Biochemist: What are the two sequences?

Structural biologist: The target is a bacterial TnsA endonuclease N-terminal domain-containing protein: MRTLIYIKPPKTVKKYKQWITDISNGDYRSYLTVRDVNKIGRRHWIFCDRQNREVHLLSDGERRMYIELLYKPNTVAIFEQYALDLDETLDIAVELNIFHPRNWKTKEAYVMSTDFLVETVSEDGQTTQLTAYTFKYWDQIFKLNWLDEVEYKSMRTWQKFAIEREFWRRRGVEYRVVTERDATKVQYHNKLFSESAKDLKVSNEKLTEFLTCFCDKWQLAPWLQLQDLIKQVSNTLAISDSYARQLFRFSVLYGFLPIFQECEEHMIRWFRPVSLIQDELEVAA

The starting design is a 65-residue minibinder: DNSHQRLVPFVARYLRFQFPGAPLILRAVDEMEEAARESDEAAREALHRVGPFLPPGAGEWLESQ

Modelled complex:
Amino acid sequence: MRTLIYIKPPKTVKKYKQWITDISNGDYRSYLTVRDVNKIGRRHWIFCDRQNREVHLLSDGERRMYIELLYKPNTVAIFEQYALDLDETLDIAVELNIFHPRNWKTKEAYVMSTDFLVETVSEDGQTTQLTAYTFKYWDQIFKLNWLDEVEYKSMRTWQKFAIEREFWRRRGVEYRVVTERDATKVQYHNKLFSESAKDLKVSNEKLTEFLTCFCDKWQLAPWLQLQDLIKQVSNTLAISDSYARQLFRFSVLYGFLPIFQECEEHMIRWFRPVSLIQDELEVAA
Amino acid sequence: DNSHQRLVPFVARYLRFQFPGAPLILRAVDEMEEAARESDEAAREALHRVGPFLPPGAGEWLESQ
């Protein structure tokens, strides 16, 4: 086994201690910000209404994954760019007999961070649980061999996953690696398209009238452009076209109209048909 | 008024699609459909119990109904 020297810079130790103090006082903030990294690709500093705070997302893929996690049905909170205790990750690296991230010139150890620590409601509805997510583009983890079989691209990336996984395992937190394939551009587009209706004031009676009418007309003519289908619904219910459009967005956003989101053709656009998910009980009625 | 009863099929479809391998949630969906056959008030109470498994904001909206 090769033994590497790891220097813990005083500034790094101080930064981590300050971060722990800050998040312990109640308001979460990411450990890494868009100003702390020089990355190829876009970085995103946005205000998240649902979490009522600023969030830092360090690539387009991370932004899409964040939105997918944020709108997961059972998500309570997301803690992006969550720092791991450096002394512990160094100890884990020794125990696993692998190298810890460091600057190769200066020998300074980097504080590892988890891209997303997500709190969700447990299946029983009574408690919450944490899951740690690391985002990497698929091509950063895997490649295809000459037989079109999936292989790991780098042992080094796998070693860093192993340190992260062990850190969270010790805390009873499930660890998952996710890629852009888990949070597609289609899913991202459709969530943002529908988001404007999040605060729509609508009674249950109005919503169920809309849902019933929309689904009935869609079943009769699923090839119609969404805007034409919406116009038929608005005429039938004697409501404005603009209000019917908001009812549609509301219904998609809150899950009352589950839609297919498998490919580019499923991006919601007014001049395009929408594809609804049906089950056998709905069709038989 | 039977608007909660009328909403149940849409919620049930969503939850079954979203959580096909979650036996506790799927049992709650079955109970919700049974409650909806009994009364609108039973449907409303069942909808509130599944609110945490709907997209963010939907549970709050349901409670306001």
């Amino acid at each position: 086994m090769r033994t590497l020297i790891y220097i813990k810079p005083p500034k790094t130790v101080k930064k981590y201690k300050q971060w722990i103090t800050d998040i312990s006082n109640g308001d979460y903030r990411s450990y890494l910000t868009v100003r702390d990294v020089n990355k190829i690709g876009r970085r995103h500093w946005i205000f998240c209404d649902r979490q009522n705070r600023e969030v830092h997302l360090l690539s387009d893929g991370e932004r899409r994954m964040y939105i997918e996690l944020l709108y997961k049905p059972n998500t309570v909170a997301i803690f992006e760019q969550y720092a791991l205790d450096l002394d512990e990750t160094l100890d884990i690296a020794v125990e696993l007999n692998i190298f810890h991230p460091r600057n190769w010139k200066t020998k300074e150890a980097y504080v590892m961070s988890t891209d997303f620590l997500v709190e969700t409601v447990s299946e029983d509805g009574q408690t919450t649980q944490l899951t740690a997510y690391t985002f990497k583009y698929w091509d950063q983890i895997f490649k295809l061999n000459w037989l079109d079989e999936v292989e790991y691209k780098s042992m080094r990336t796998w070693q860093k996953f192993a340190i992260e996984r062990e850190f969270w395992r010790r805390r009873g937190v499930e660890y998952r690696v996710v890629t852009e394939r888990d949070a597609t551009k289609v899913q991202y587009h459709n969530k943002l398209f529908s988001e404007s209706a999040k605060d729509l004031k609508v009674s249950n009676e109005k919503l169920t009238e809309f849902l019933t009418c929309f689904c009935d007309k869609w079943q009769l003519a699923p090839w119609l452009q969404l805007q034409d289908l919406i116009k038929q619904v608005s005429n039938t219910l004697a409501i404005s076209d603009s209000y019917a459009r908001q009812l549609f967005r509301f219904s998609v956003l809150y899950g009352f109209l589950p839609i297919f989101q498998e490919c580019e053709e499923h991006m919601i656009r007014w001049f395009r048909p929408v594809s609804l998910i049906q089950d056998e009980l709905e069709v038989a009625a | 008024d039977n608007s909660h009863q009328r909403l149940v099929p849409f919620v049930a479809r969503y939850l079954r699609f979203q959580f096909p391998g979650a036996p506790l949630i799927l049992r709650a969906v079955d109970e919700m459909e049974e409650a909806a056959r009994e009364s609108d008030e039973a449907a409303r109470e069942a909808l509130h119990r599944v609110g945490p498994f709907l997209p963010p904001g939907a549970g709050e909206w349901l409670e306001s109904q």

Biochemist: Where does it sit?

Structural biologist: The binder's first and fourth helices lie against the target's helical residues Leu207, Thr208 and Tyr254 and loop residue Phe256. Its second and third helices reach the target's Val121 and Glu123. All structures and outcomes here are unverified predictions, computed rather than measured.

Biochemist: What does alanine in place of both the binder's Leu7 and Pro56 do to binding?

Structural biologist: It greatly impairs predicted binding, and no reliable pose emerges. Leu7, in the first helix, packs against the target's Thr208 and Phe256, while Pro56, in the fourth, rests on its Tyr71. Shortening leucine may leave a hydrophobic gap, but either swap could be responsible. The starting design stays.

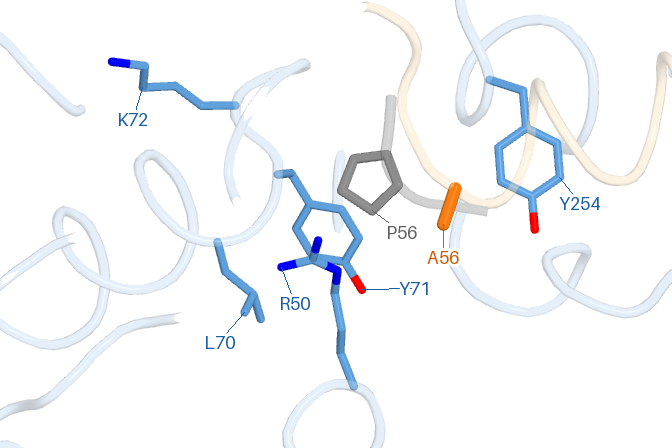
Alanine in place of Pro56, overlaid on the earlier pose near the target's Arg50 and Tyr71, with the old side chain gray, the new orange and target residues blue. These views use one predicted model apiece and draw its polar contacts as dashes; the discussion ignores those that don't recur across predictions.

Biochemist: With alanine in place of Pro56 and tyrosine in place of Trp61, does the design retain, exceed or fall short of the starting binding?

Structural biologist: It exceeds it in the predictions. Ala56 trades the contact with the target's Tyr71 for a backbone hydrogen bond to its Arg50. Tyr61, also in the fourth helix, keeps tryptophan's packing against the target's Val202, Leu207, Phe250 and Phe256. Its hydrogen bonding shifts from the backbone of Val202 to that of Ser203 and Asn204, plus the Asn204 side chain. A hydroxyl-tipped ring plausibly suits this hydrophobic patch with a polar rim, though neither swap is isolated.

Both carry forward into the best design so far. Since Ala56 is tolerated here, losing Leu7 looks the likelier cause of the earlier decline.

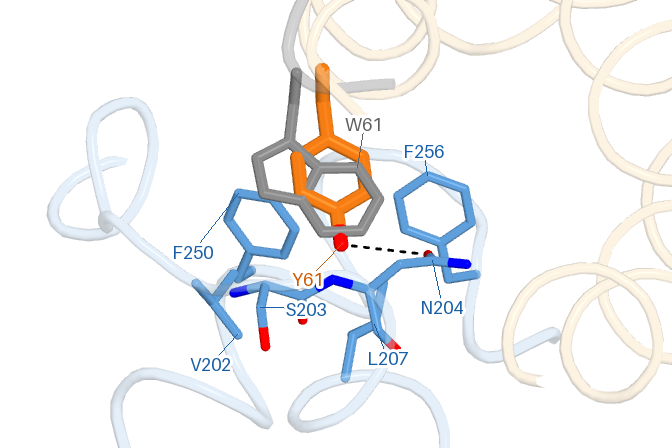
Tyrosine in place of Trp61, with the target's Val202, Ser203, Asn204, Leu207, Phe250 and Phe256.

Biochemist: Do tyrosine in place of His4 and asparagine in place of Leu24 reduce the binder's hold?

Structural biologist: Yes, the predicted hold is far weaker than in the best design so far, with no dependable pose. His4, in the first helix, only grazes the target's Asn204. Leu24, in the second, packs against the target's Glu123 and hydrogen-bonds to it through its own backbone. Shorter, polar asparagine may support that arrangement poorly.

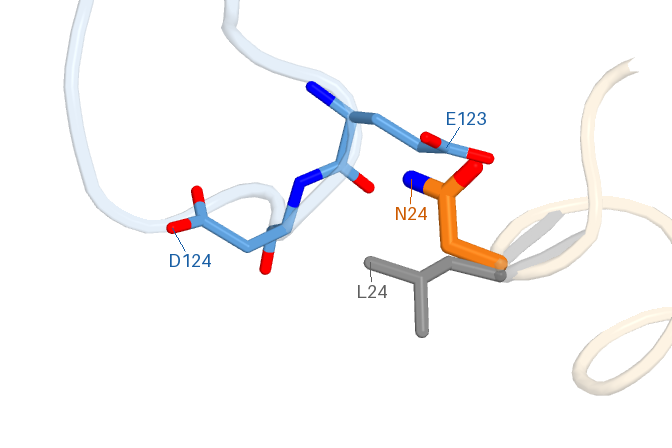
Asparagine in place of Leu24, overlaid on the earlier pose near the target's Glu123 and Asp124.

Biochemist: Would arginine in place of Leu24 and asparagine in place of Gln65 be worth keeping?

Structural biologist: No, predicted binding declines steeply. Arg24 still touches the target's Glu123, but loses the backbone hydrogen bond and forms no salt bridge. At the binder's tail, Gln65 packs against the target's Ser203 and Asn204 and hydrogen-bonds to the latter's backbone. Asparagine, one carbon shorter, hardly reaches them. Both losses may contribute.

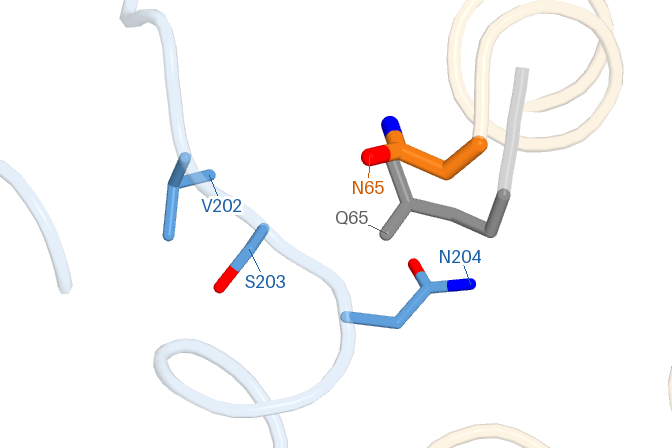
Asparagine in place of Gln65, with the target's Val202, Ser203 and Asn204.

Biochemist: Do arginine in place of Phe53 and alanine in place of Gly57 impair binding?

Structural biologist: Yes, severely, according to the predictions, which leave the pose uncertain. Phe53, in the third helix, lies against the target's Glu123, and flexible arginine may be a poor substitute for its flat ring. Gly57, in the fourth helix, only brushes the target's Arg50 and Tyr254.

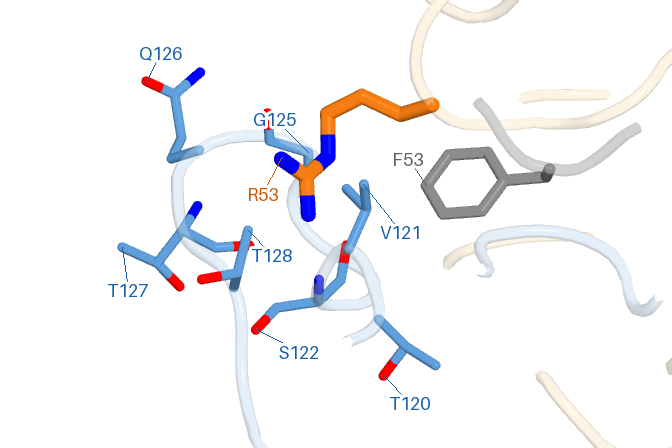
Arginine in place of Phe53, overlaid on the earlier pose near the target's Val121, Ser122 and Gly125.

Biochemist: What happens with alanine in place of Leu7 and aspartate in place of Phe19?

Structural biologist: Modelled binding drops sharply, with no convincing placement. Leu7's bulk against the target's Thr208 and Phe256 is removed again. Phe19, in a binder loop, packs against the target's Pro73, whose nonpolar ring offers a carboxylate little. Either change could be enough.

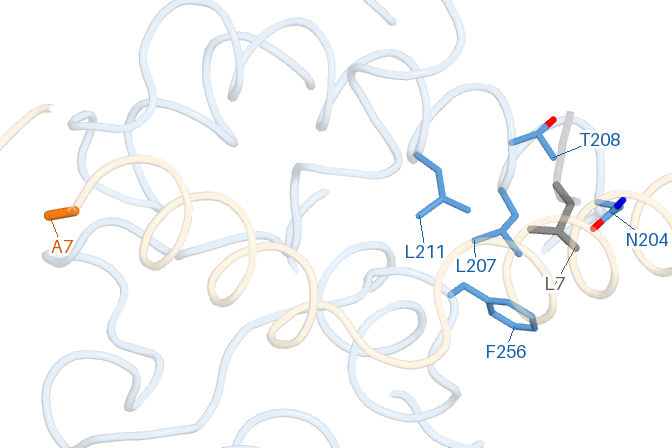
Alanine in place of Leu7, overlaid on the earlier pose near the target's Leu207, Thr208 and Phe256.

Biochemist: How does a design with phenylalanine in place of Arg6 and lysine in place of Ala58 compare with the best design so far?

Structural biologist: It is predicted to fall far short, and its pose is unresolved. Arg6, in the first helix, lies along the target's Thr208, and Ala58, in the fourth, sits against its Tyr254. A rigid ring may fit the first spot badly, or lysine may crowd the second.

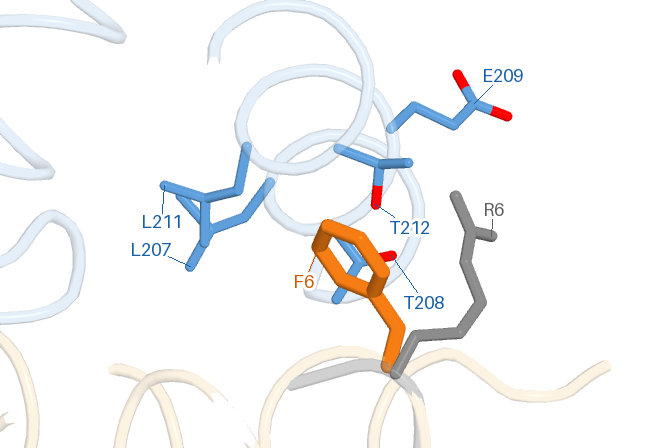
Phenylalanine in place of Arg6, overlaid on the earlier pose near the target's Thr208, Glu209 and Thr212.

Biochemist: Do asparagine in place of Leu7 and valine in place of Tyr14 loosen the hold?

Structural biologist: Yes, the computed hold is much looser, with no trustworthy pose. Asparagine puts a polar amide where leucine meets the target's Phe256, and, like alanine, probably cannot replace that hydrophobic packing. Valine also removes the broad ring that Tyr14 extends from the first helix over the target's Pro73 and Gly255.

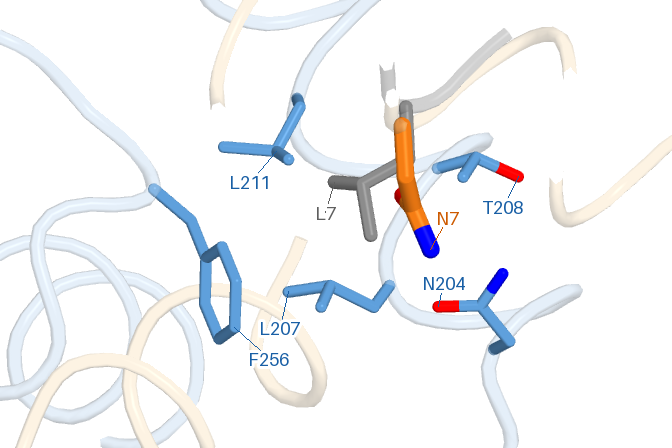
Asparagine in place of Leu7, overlaid on the earlier pose near the target's Thr208, Leu211 and Phe256.

Biochemist: Would threonine in place of Arg6 and methionine in place of Arg13 be worth adopting?

Structural biologist: No, expected binding falls heavily, and the binder has no clear placement. These first-helix arginines pack against the target's Thr208 and Ile277, respectively. Threonine shortens the reach, and both swaps remove positive charge. Neither arginine makes a salt bridge to the target, though, so the contacts leave the cause unclear.

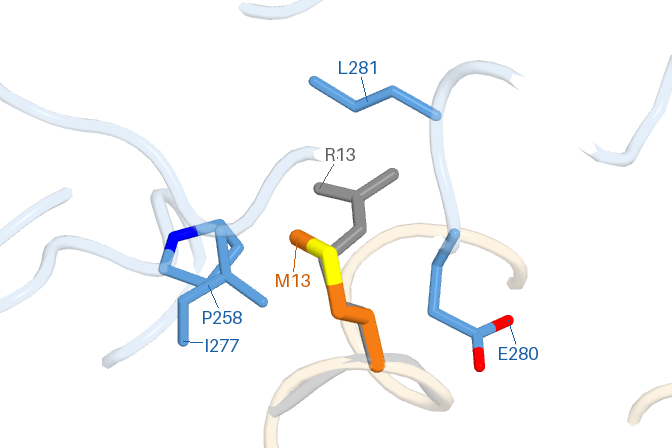
Methionine in place of Arg13, overlaid on the earlier pose near the target's Pro258, Ile277 and Leu281.

Biochemist: Does arginine in place of both Ala22 and Gly57 impair binding?

Structural biologist: No, predicted binding stays about the same. Both original residues make only glancing contacts. Arg22, in a loop, now forms a salt bridge with the target's Glu123. Arg57 packs against the target's Arg50 and Tyr254, hydrogen-bonds to its Lys198 backbone and pairs with its Asp199. The cost of stripping water from these charges and immobilizing long side chains may cancel the gains. Neither swap is kept, but position 57 evidently has room for more than glycine.

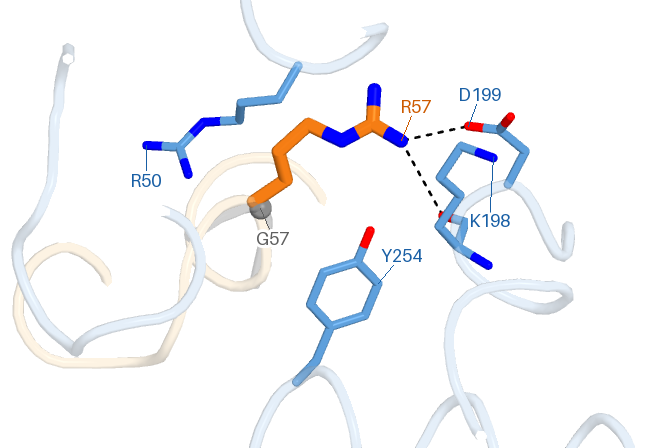
Arginine in place of Gly57, with the target's Arg50, Lys198, Asp199 and Tyr254.

Biochemist: What does phenylalanine in place of both His4 and Leu62 do?

Structural biologist: It weakens predicted binding greatly. Phe4 packs against the target's Asn204, which histidine only skims. Phe62, in the fourth helix, meets the target's Phe256 just as leucine does. The binder's Gln65 even gains a hydrogen bond to the backbone of the target's Val202, so the contacts don't explain the decline.

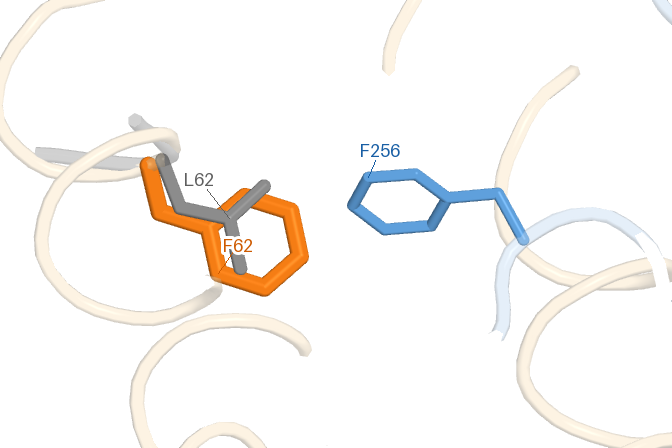
Phenylalanine in place of Leu62, with the target's Phe256.

Biochemist: Does a design with arginine in place of Leu24 and valine in place of Pro55 match the best design so far?

Structural biologist: It falls far below it in predicted binding, with no settled pose. Leu24's fit against the target's Glu123 is again at stake. Pro55, in the loop before the fourth helix, rests on the target's Tyr254 and Gly255. Its ring restricts the backbone, so valine may loosen that turn.

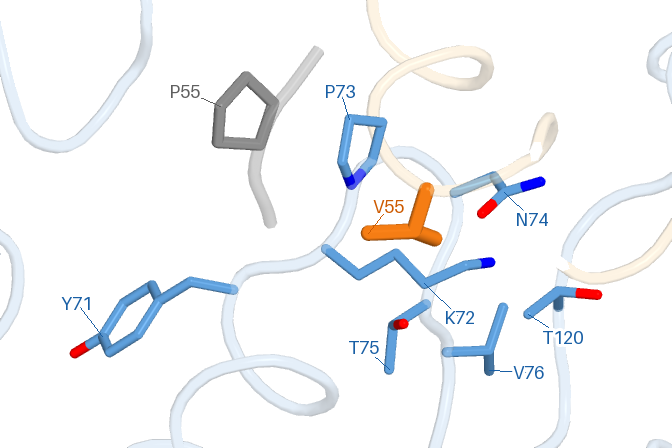
Valine in place of Pro55, overlaid on the earlier pose near the target's Tyr71, Lys72 and Pro73.

Biochemist: Do leucine in place of Glu63 and asparagine in place of Gln65 reduce the hold?

Structural biologist: Yes, the modelled hold is weaker. Position 63, in the fourth helix, makes no consistent target contact with either side chain. Asn65 touches the target's Asn204 but loses the hydrogen bond and the packing against its Ser203. That again suggests glutamine's length matters, although Leu63 could act indirectly.

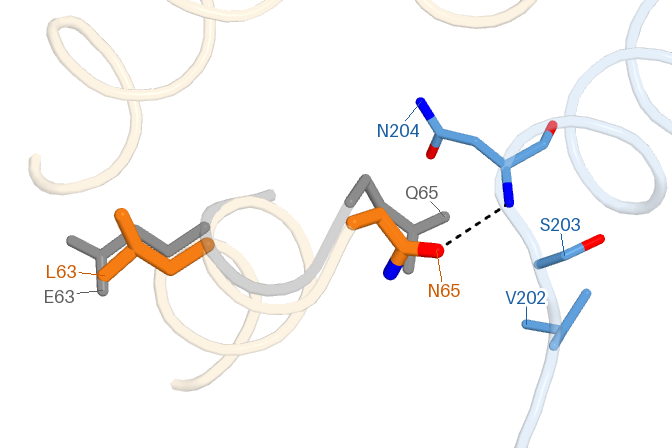
Asparagine in place of Gln65 and leucine in place of Glu63, with the target's Val202, Ser203 and Asn204.

Biochemist: Are threonine in place of His4 and aspartate in place of Gly57 worth keeping?

Structural biologist: No, predicted binding is far poorer and the pose unreliable. The original residues scarcely meet the target, His4 at Asn204 and Gly57 at Arg50 and Tyr254. Aspartate might be repelled by the target's Asp199, which Arg57 can reach. However, every design replacing His4 also does badly, so the cause remains open.

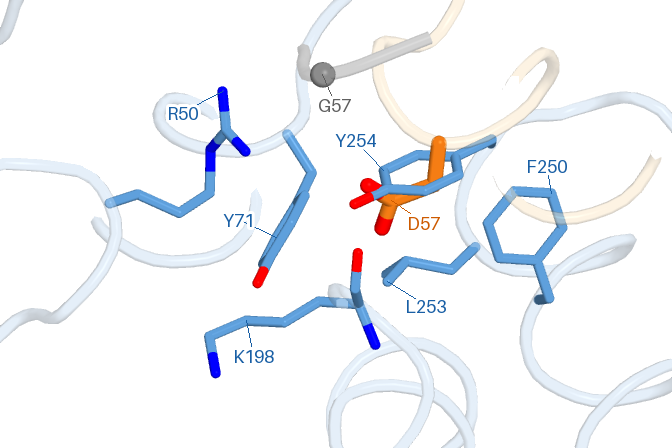
Aspartate in place of Gly57, overlaid on the earlier pose near the target's Arg50, Lys198 and Tyr254.

Biochemist: Do phenylalanine in place of Pro55 and valine in place of Ala56 impair binding?

Structural biologist: Yes, predicted binding suffers badly, and no credible pose remains. Like valine, phenylalanine removes the proline that may shape the turn against the target's Tyr254 and Gly255. Branched Val56 could also disturb the backbone hydrogen bond that Ala56 makes to the target's Arg50.

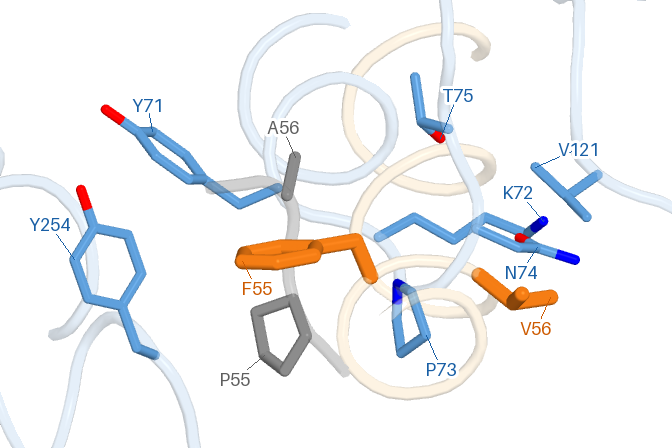
Phenylalanine in place of Pro55 and valine in place of Ala56, overlaid on the earlier pose near the target's Tyr71, Pro73 and Tyr254.

Biochemist: What does arginine in place of both Phe17 and Gly59 do to binding?

Structural biologist: It enhances predicted binding, and both swaps are kept. Arg17, in the first helix, retains phenylalanine's contact with the target's Ile277 but loses its Phe260. Position 59, in the fourth helix, has no lasting target contact before or after.

Elsewhere, the binder's Phe19, Pro23 and Pro55 gain the target's Asn74, Glu123 and Pro73, respectively. Pro55 leaves the target's Gly255, and the binder's Tyr61 and Leu62 leave its Phe256. Arginine favors helices more than glycine does, so Arg59 may steady the binder, but the contacts offer no clear explanation and neither swap is isolated.

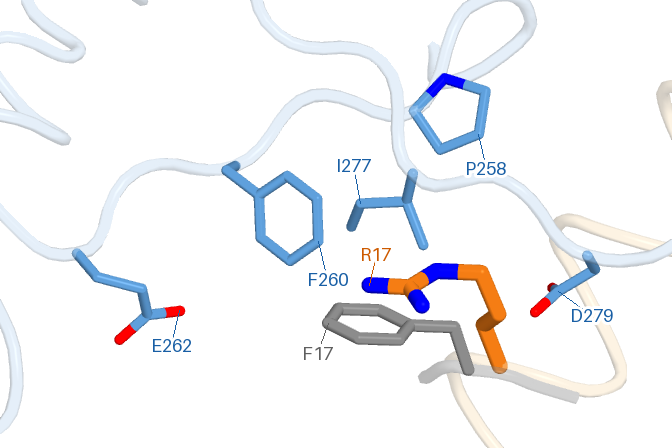
Arginine in place of Phe17, with the target's Phe260, Glu262, Ile277 and Asp279.

Biochemist: Which design is best overall?

Structural biologist: The one carrying Arg17, Ala56, Arg59 and Tyr61. It is predicted to bind far better than the start, with a confidently modelled interface: DNSHQRLVPFVARYLRRQFPGAPLILRAVDEMEEAARESDEAAREALHRVGPFLPAGAREYLESQ

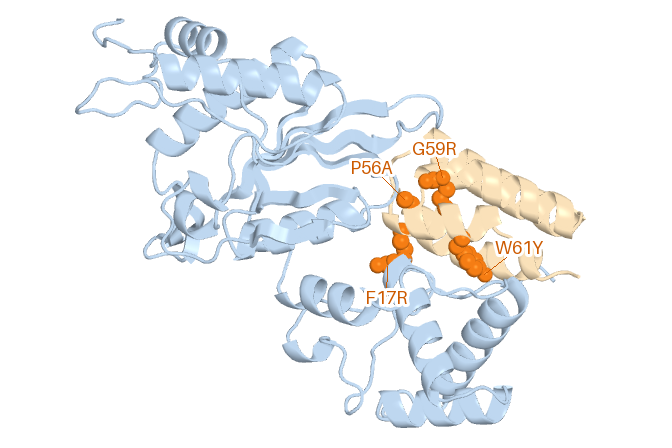
The whole final complex, with the target pale blue, the binder pale orange and side chains that differ from the start as orange spheres.

Biochemist: What does this target want from a binder?

Structural biologist: The predictions favor hydrophobic packing edged by hydrogen bonds. The binder's Leu7 covers the target's Thr208 and Phe256, while Tyr14 and Phe19 lay rings against its Pro73. Leu24 and Phe53 meet the target's Glu123, and compact Pro55 and Ala58 fit against its Tyr254. Tyr61 joins packing on the target's Leu207 and Phe250 with hydrogen bonds around its Asn204, which Gln65 is long enough to share.

They also favor keeping the binder's His4 and Arg6, for less obvious reasons, and adding alanine at 56 and arginines at 17 and 59. They disfavor small or polar residues at 7, polar or charged ones at 24, replacing Pro55 and shortening Gln65, while extra salt bridges bring no clear gain. Because the swaps come in pairs, each single-position preference remains an inference.